Client: The target is an HPr-rel-A system PqqD family protein from Burkholderiales.

Target sequence: MAHWQLNELAVLHWRQWQDEWVIFDESSGQTLVADALMAASLMALEEGALSLTELEAQVRDDLQWPASEMLAPRIVTGLEFLSGLGLVRAENP

Starting nanobody sequence: QVQLQESGGGLVQAGGSLRLSCAASGGIFSLFNKAWFRQAPGKAREFAAGIGKGRGKQDYEDSVKGRFTISRDNAKNTMYLQMNSLKPEDTAVYYCAASLNRDLDSFRSADYRQYWGKGTQVTVSS

Predicted starting complex, target first:
Amino acid sequence: MAHWQLNELAVLHWRQWQDEWVIFDESSGQTLVADALMAASLMALEEGALSLTELEAQVRDDLQWPASEMLAPRIVTGLEFLSGLGLVRAENP
Amino acid sequence: QVQLQESGGGLVQAGGSLRLSCAASGGIFSLFNKAWFRQAPGKAREFAAGIGKGRGKQDYEDSVKGRFTISRDNAKNTMYLQMNSLKPEDTAVYYCAASLNRDLDSFRSADYRQYWGKGTQVTVSS
Repeated sequence: MAHWQLNELAVLHWRQWQDEWVIFDESSGQTLVADALMAASLMALEEGALSLTELEAQVRDDLQWPASEMLAPRIVTGLEFLSGLGLVRAENP
Repeated sequence: QVQLQESGGGLVQAGGSLRLSCAASGGIFSLFNKAWFRQAPGKAREFAAGIGKGRGKQDYEDSVKGRFTISRDNAKNTMYLQMNSLKPEDTAVYYCAASLNRDLDSFRSADYRQYWGKGTQVTVSS
């Protein structure tokens, strides 16, 4: 995918509950629960659009994800889920 | 639950330096907006320096700009405050604070911080 971005209207509010993140989006009224990977991915996009490569690098650093462990496919899975909720979208699908 | 613990405070002569640390447990500190606040005797707690989550955008109160440097080490779940050219007016209890939310309207306000450390004393003698 070329670039991923947060929906322009999204306004996210975050709360951590043990190992989970609860997220409320003001624009849609949606509430969702995310694991660390989805939370880190979505937070990175709050700062601006990123290519998958850039997003993977940011998330790997934020989570101290082991260099030997696969990450990108799991990020893509999370992004597709968030896209289905209308929270993110890909440019140039 | 996220817990914050400051260290590195102490007594130092004016013109000297100190480095404060804030270690976090129970959370992923890289995902928090982080700040140092300070409270001098008889005064309100005030913002000193902040560092954002993600890309780590920095912000400083005017009175410390150029003398204090905030930084972080995501691997150690720790942020730091390097304090140089210390003055007696820098004497205060320094608090580590953190929040998950972006605070677009009150990024320096203590009211929006979800987690606080217990503080570490910094005393600058003349």

Consultant: Every structure and binding effect discussed here is a computed prediction rather than a measurement.

Client: What happens when the binder's Arg55, in CDR2, is changed to Gly?

Consultant: Predicted binding is weaker. Arg55 holds the target's Glu47 through a salt bridge and a backbone hydrogen bond, whereas glycine keeps no lasting contact. Losing that attachment probably explains the drop, and the starting design remains the current lead.

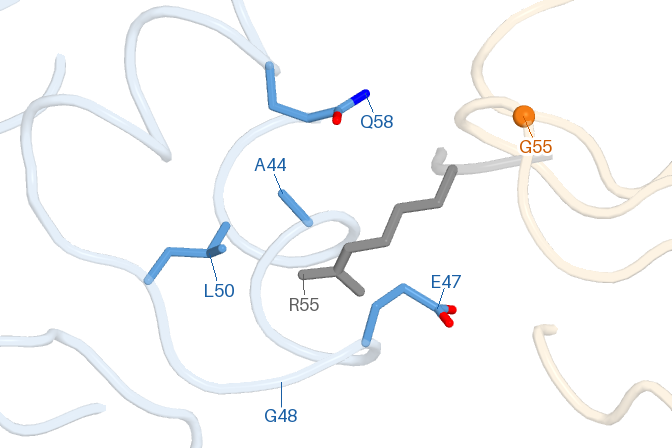
Arg55 to Gly is shown near target Ala44, Glu47 and Gly48, with the old side chain gray, the new one orange and target residues blue. Throughout, dashed lines are the polar contacts of just the one model drawn; the description keeps to bonds found in a majority of the models.

Client: What about Leu31 to Tyr in CDR1?

Consultant: That candidate ranks far lower and is set aside. Leu31 nestles among the target's Trp21, Ala40, Met43 and Asp62. With tyrosine, the binder cannot be placed reliably, so its contacts are unknown. This mostly hydrophobic pocket may not accommodate a larger, hydroxyl-bearing ring.

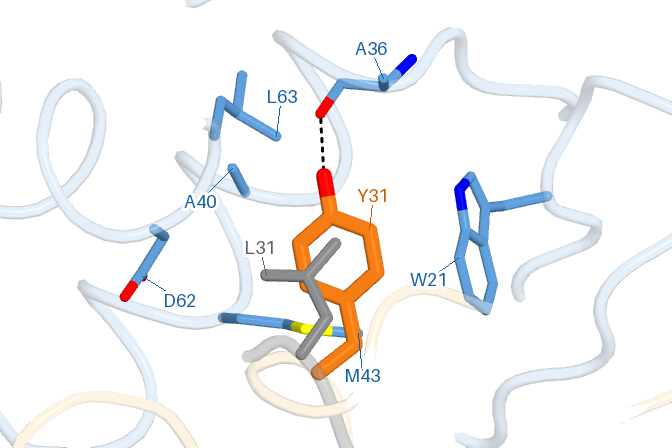
Leu31 to Tyr is shown with target Trp21, Ala40, Met43 and Asp62.

Client: How does Tyr115 to Val in CDR3 fare?

Consultant: It ranks higher and becomes the current lead. Neither residue makes a sustained contact with the target, so the contacts do not explain the gain.

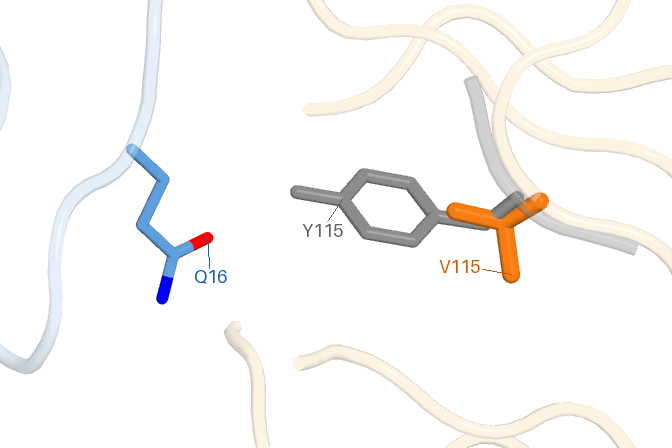
Tyr115 to Val is shown with target Gln16.

Client: With Val115 in place, what does Leu100 to Pro in CDR3 do?

Consultant: It brings a predicted gain and is carried forward. Leucine lies against the target's Trp14, Arg15 and Gln16. Proline rests on Trp14 and Trp21, and the binder's Phe32 now meets that same Trp21. Proline's compact ring plausibly suits these aromatic strand residues, and it may also steady the loop.

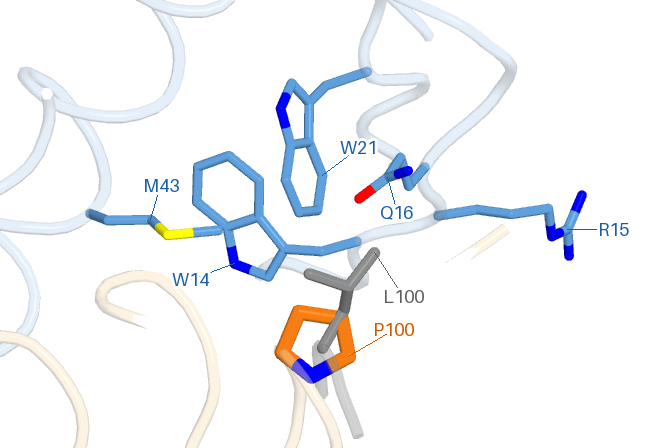
Leu100 to Pro is shown beside target Trp14, Arg15, Gln16 and Trp21.

Client: And Lys53 to Arg in CDR2?

Consultant: Predicted binding is about the same, so Lys53 stays. Both side chains lean on the target's Met43 and form a salt bridge with its Glu46, suggesting that either long, positive residue serves. The binder's framework residue Asn74 loses its hydrogen bond to target Asp61, with no evident net cost.

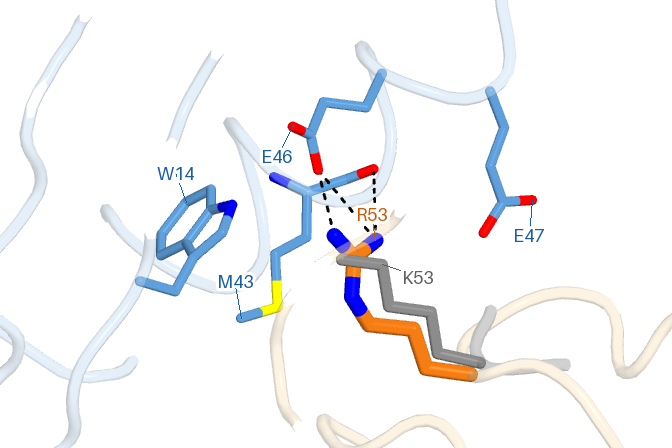
Lys53 to Arg is shown near target Met43 and Glu46.

Client: What does Arg55 to Gly do in the current lead?

Consultant: Here it causes a large predicted loss, and Arg55 is retained. In this lead, arginine engages target Glu47 through packing, a salt bridge and hydrogen bonds involving both backbones. The glycine candidate has no dependable modeled placement, which suggests that these contacts help anchor the binder.

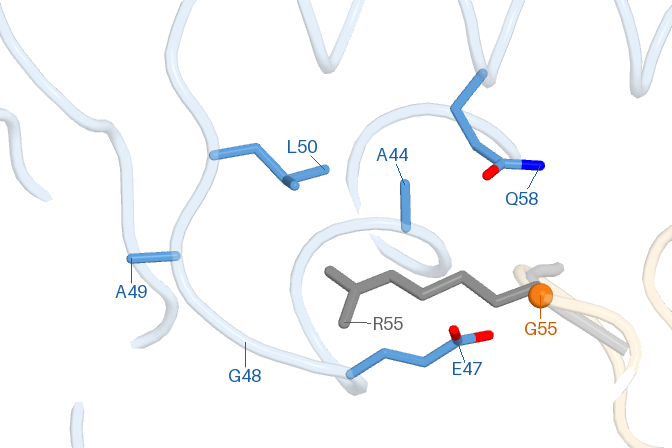
Arg55 to Gly is laid onto the earlier design's pose, near target Ala44, Glu47 and Gly48.

Client: How about Ser30 to His in CDR1?

Consultant: The candidate is predicted to bind far more weakly and is dropped. Ser30 sits against target Asp62 and hydrogen bonds to its backbone. The arrangement with histidine is too uncertain to read, but a bulky ring may prevent so close an approach.

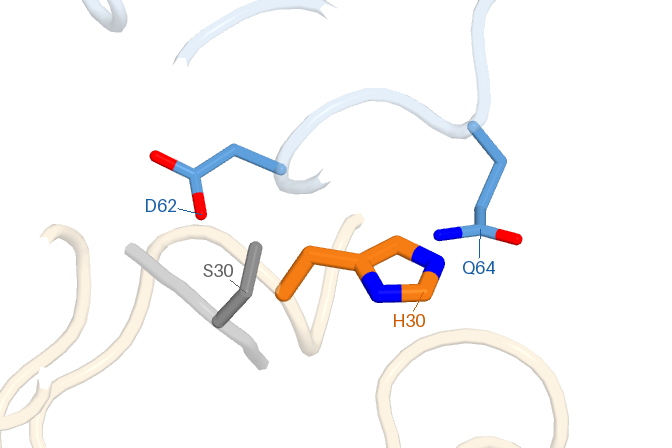
Ser30 to His is shown with target Asp62 and Gln64.

Client: What comes of Arg55 to Val in the binder?

Consultant: It ranks lower, leaving the current lead in place. Valine only grazes target Gln58 and replaces none of arginine's bonds to target Glu47. The binder's Asn74 also loses its hydrogen bond to target Asp61. A short, nonpolar side chain seems to lack both the reach and the chemistry for this spot.

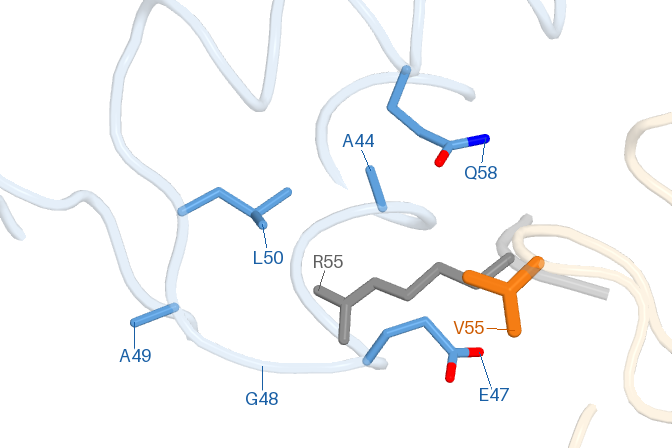
Arg55 to Val is shown near target Glu47 and Gln58.

Client: Where does Ile28 to His in CDR1 land?

Consultant: It ranks about level and is not adopted. Either residue rests against target Leu63, and a new backbone hydrogen bond from binder Val2 to target Gln16 brings no clear advantage. The position appears to tolerate some variety in side chain.

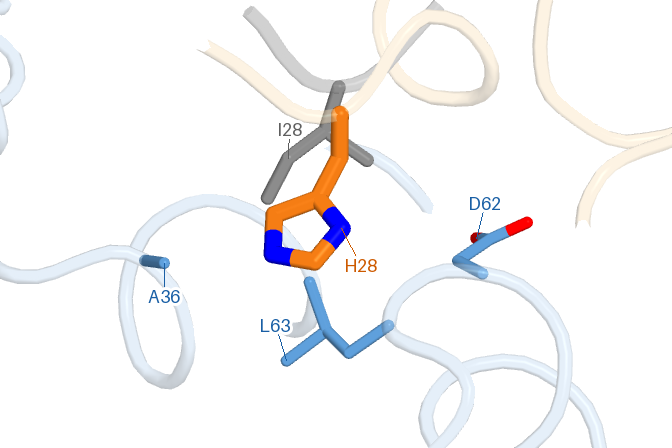
Ile28 to His is shown with target Ala36, Asp62 and Leu63.

Client: And the binder replacement Lys53 to His?

Consultant: Predicted binding is far weaker, so lysine stays. Histidine still touches target Met43 but, being shorter and mostly neutral, is a poor partner for target Glu46, and that salt bridge disappears. The binder's Gly26, Phe32 and Pro100 also lose contacts with the target's Gln16, Trp21 and Trp14, respectively. Binder Arg102 picks up target Trp14 and a salt bridge to Glu46, and binder Leu31 reaches target Leu63, but these apparently cannot compensate.

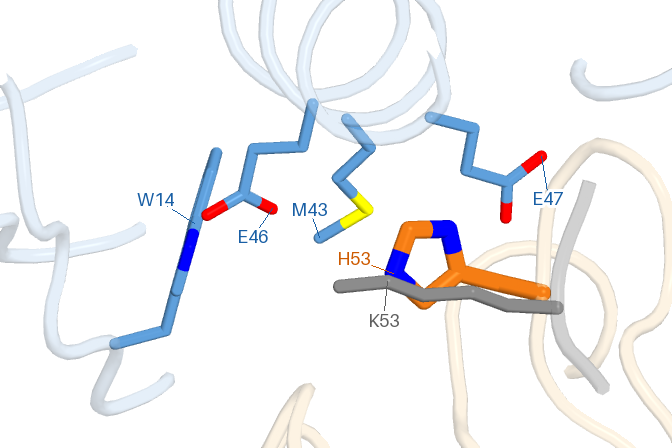
Lys53 to His is shown near target Trp14, Met43 and Glu46.

Client: What is the effect of Phe32 to Trp in CDR1?

Consultant: A large predicted loss rules it out. Phenylalanine fits against the target's Gln16 and Trp21, while tryptophan offers only a hydrogen bond to Gln16. Binder Gly26 loses its bond to that glutamine, and binder Arg55 trades its salt bridge and backbone bond with target Glu47 for bonds to the target backbone at Ala44 and Gly48. Although binder Lys53 gains contact with target Trp14, the larger ring seems to disturb the wider fit.

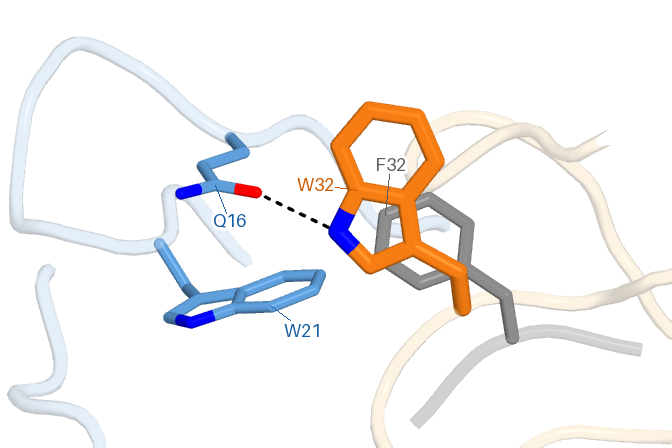
Phe32 to Trp is shown beside target Gln16 and Trp21.

Client: How does Gly26 to Val in CDR1 compare?

Consultant: That candidate is predicted to bind more weakly and is not kept. Glycine's backbone hydrogen bonds to target Gln16, whereas valine has no persistent contact. The bond may depend on a loop shape that a branched residue adopts less easily.

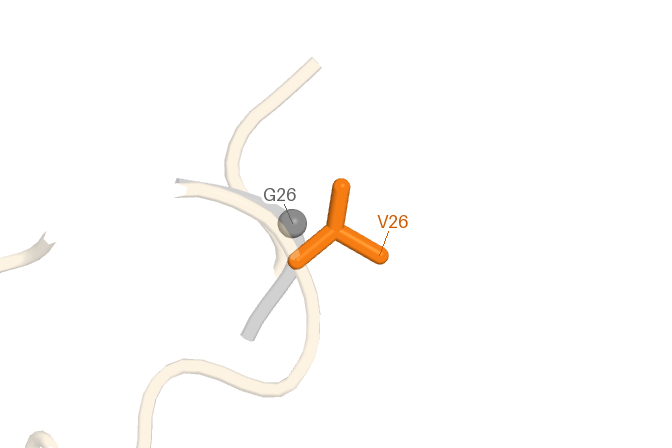
Gly26 to Val is shown with no target residue close enough to be drawn.

Client: What about Gly54 to Leu in CDR2?

Consultant: The ranking is essentially unchanged, and so the current lead stands. Glycine only brushes the target's Glu47, Gln58 and Asp62, while leucine presses against its Met43, Ala44, Glu47 and Asp62. Binder Leu31 shifts from target Asp62 to Leu63, and binder Asn74 meets target Gln64. However, binder Arg55 loses its backbone-mediated bonds with target Glu47, so gains and losses may cancel.

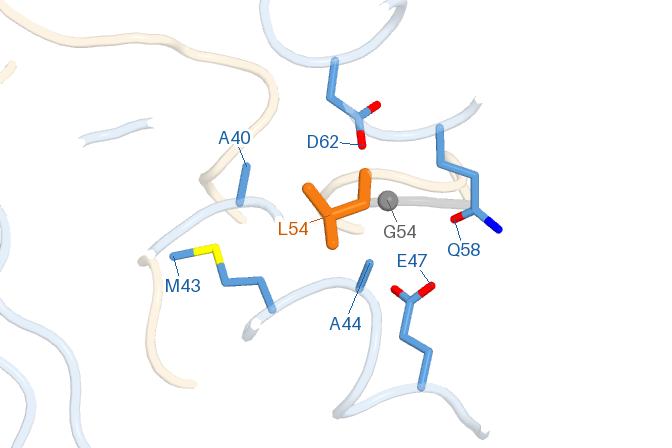
Gly54 to Leu is shown among target Met43, Ala44, Glu47 and Asp62.

Client: And Gly54 to Ser at the same position?

Consultant: Predicted binding is stronger, making this the current lead. Serine touches target Met43, hydrogen bonds to target Asp62 and uses its backbone to bond with target Gln58. Next door, binder Arg55 gives up its bond to the target backbone at Glu47, bonds instead at Ala44 and Gly48, and reaches target Leu50. A small polar residue seems to satisfy the nearby polar groups while leaving arginine room.

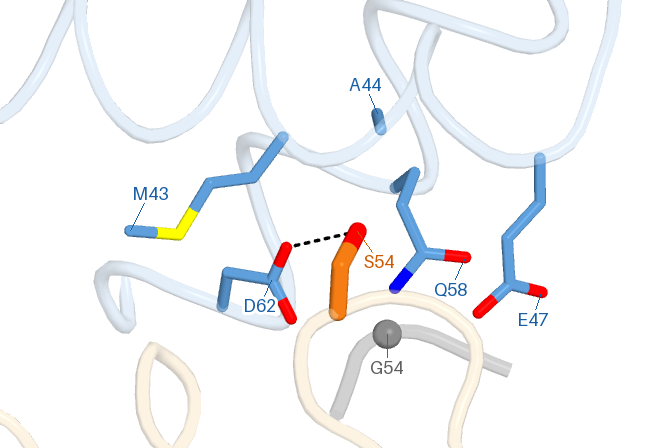
Gly54 to Ser is shown with target Met43, Gln58 and Asp62.

Client: With Ser54 in the binder, how does Arg55 to Tyr do?

Consultant: It ranks lower, so arginine remains. Tyrosine lies against target Gln58, giving up arginine's bonds to the target's Ala44 and Gly48 and its packing with Glu47 and Leu50. Binder Ser54 also loses its contacts with target Met43 and Asp62. A rigid ring probably cannot match arginine's flexible reach and hydrogen bond donors.

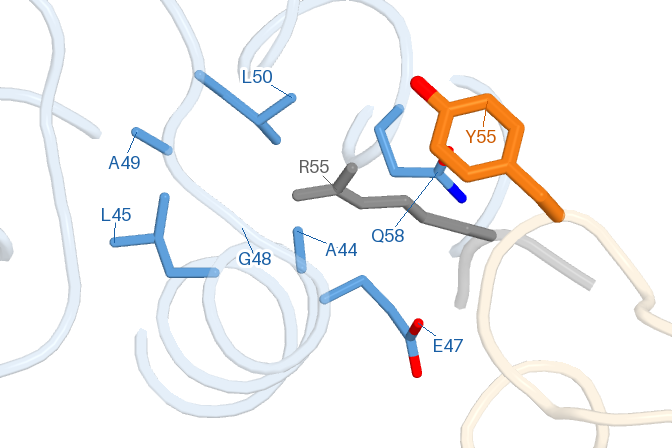
Arg55 to Tyr is shown near target Ala44, Glu47, Gly48, Leu50 and Gln58.

Client: What does Ser30 to Lys in CDR1 give?

Consultant: It gives a large predicted loss and is discarded. Serine fits against target Asp62 and bonds to its backbone, while the lysine candidate yields no trustworthy arrangement. A positive charge might seem suited to an aspartate, but together with histidine's result, this suggests that small size matters more here.

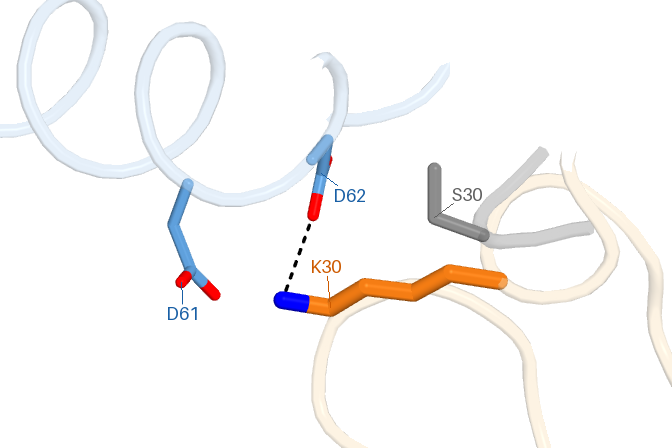
Ser30 to Lys is shown beside target Asp61 and Asp62.

Client: Which design ranks highest overall?

Consultant: The one combining Tyr115 to Val, Leu100 to Pro and Gly54 to Ser. It is predicted to bind far more tightly than the starting nanobody, and its interface is modeled with confidence.

Final sequence: QVQLQESGGGLVQAGGSLRLSCAASGGIFSLFNKAWFRQAPGKAREFAAGIGKSRGKQDYEDSVKGRFTISRDNAKNTMYLQMNSLKPEDTAVYYCAASPNRDLDSFRSADYRQVWGKGTQVTVSS

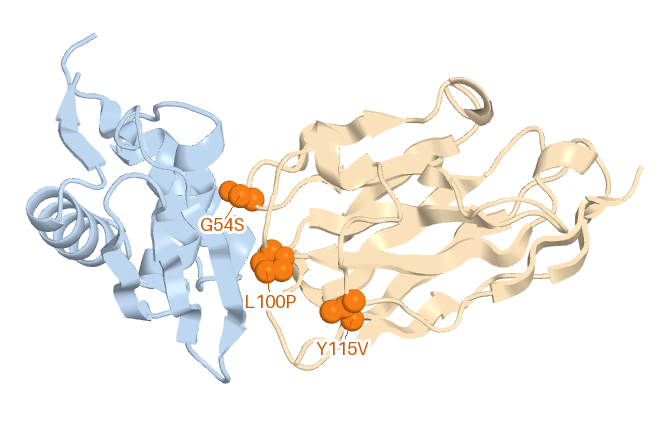
The whole final complex is shown with the target pale blue, the binder pale orange and side chains that differ from the start as orange spheres.

Client: So what does this target want from a binder?

Consultant: Along the target's strands, the predictions favor snug packing against Trp14 and Trp21, supplied by the binder's Pro100 and Phe32. Hydrogen bonds accompany it, from binder Gly26 to target Gln16 and from binder Asn101 to the backbone of target Trp14.

Against the target's helices, they favor a medium hydrophobic residue, leucine, at binder position 31 and small polar serines at 30 and 54, both bonding with target Asp62. Binder position 53 does best with a long, positive side chain, lysine or arginine, for target Glu46. Position 55 favors arginine, which reaches the target backbone around Glu47. Position 28 accepts isoleucine or histidine, and valine is preferred to tyrosine at 115 for reasons the contacts leave open.

The predictions argue against the bulkier replacements at binder positions 26, 30, 31 and 32, against histidine at 53, and against giving up Arg55. They favor adding contacts with compact side chains that let the neighboring anchors stay engaged.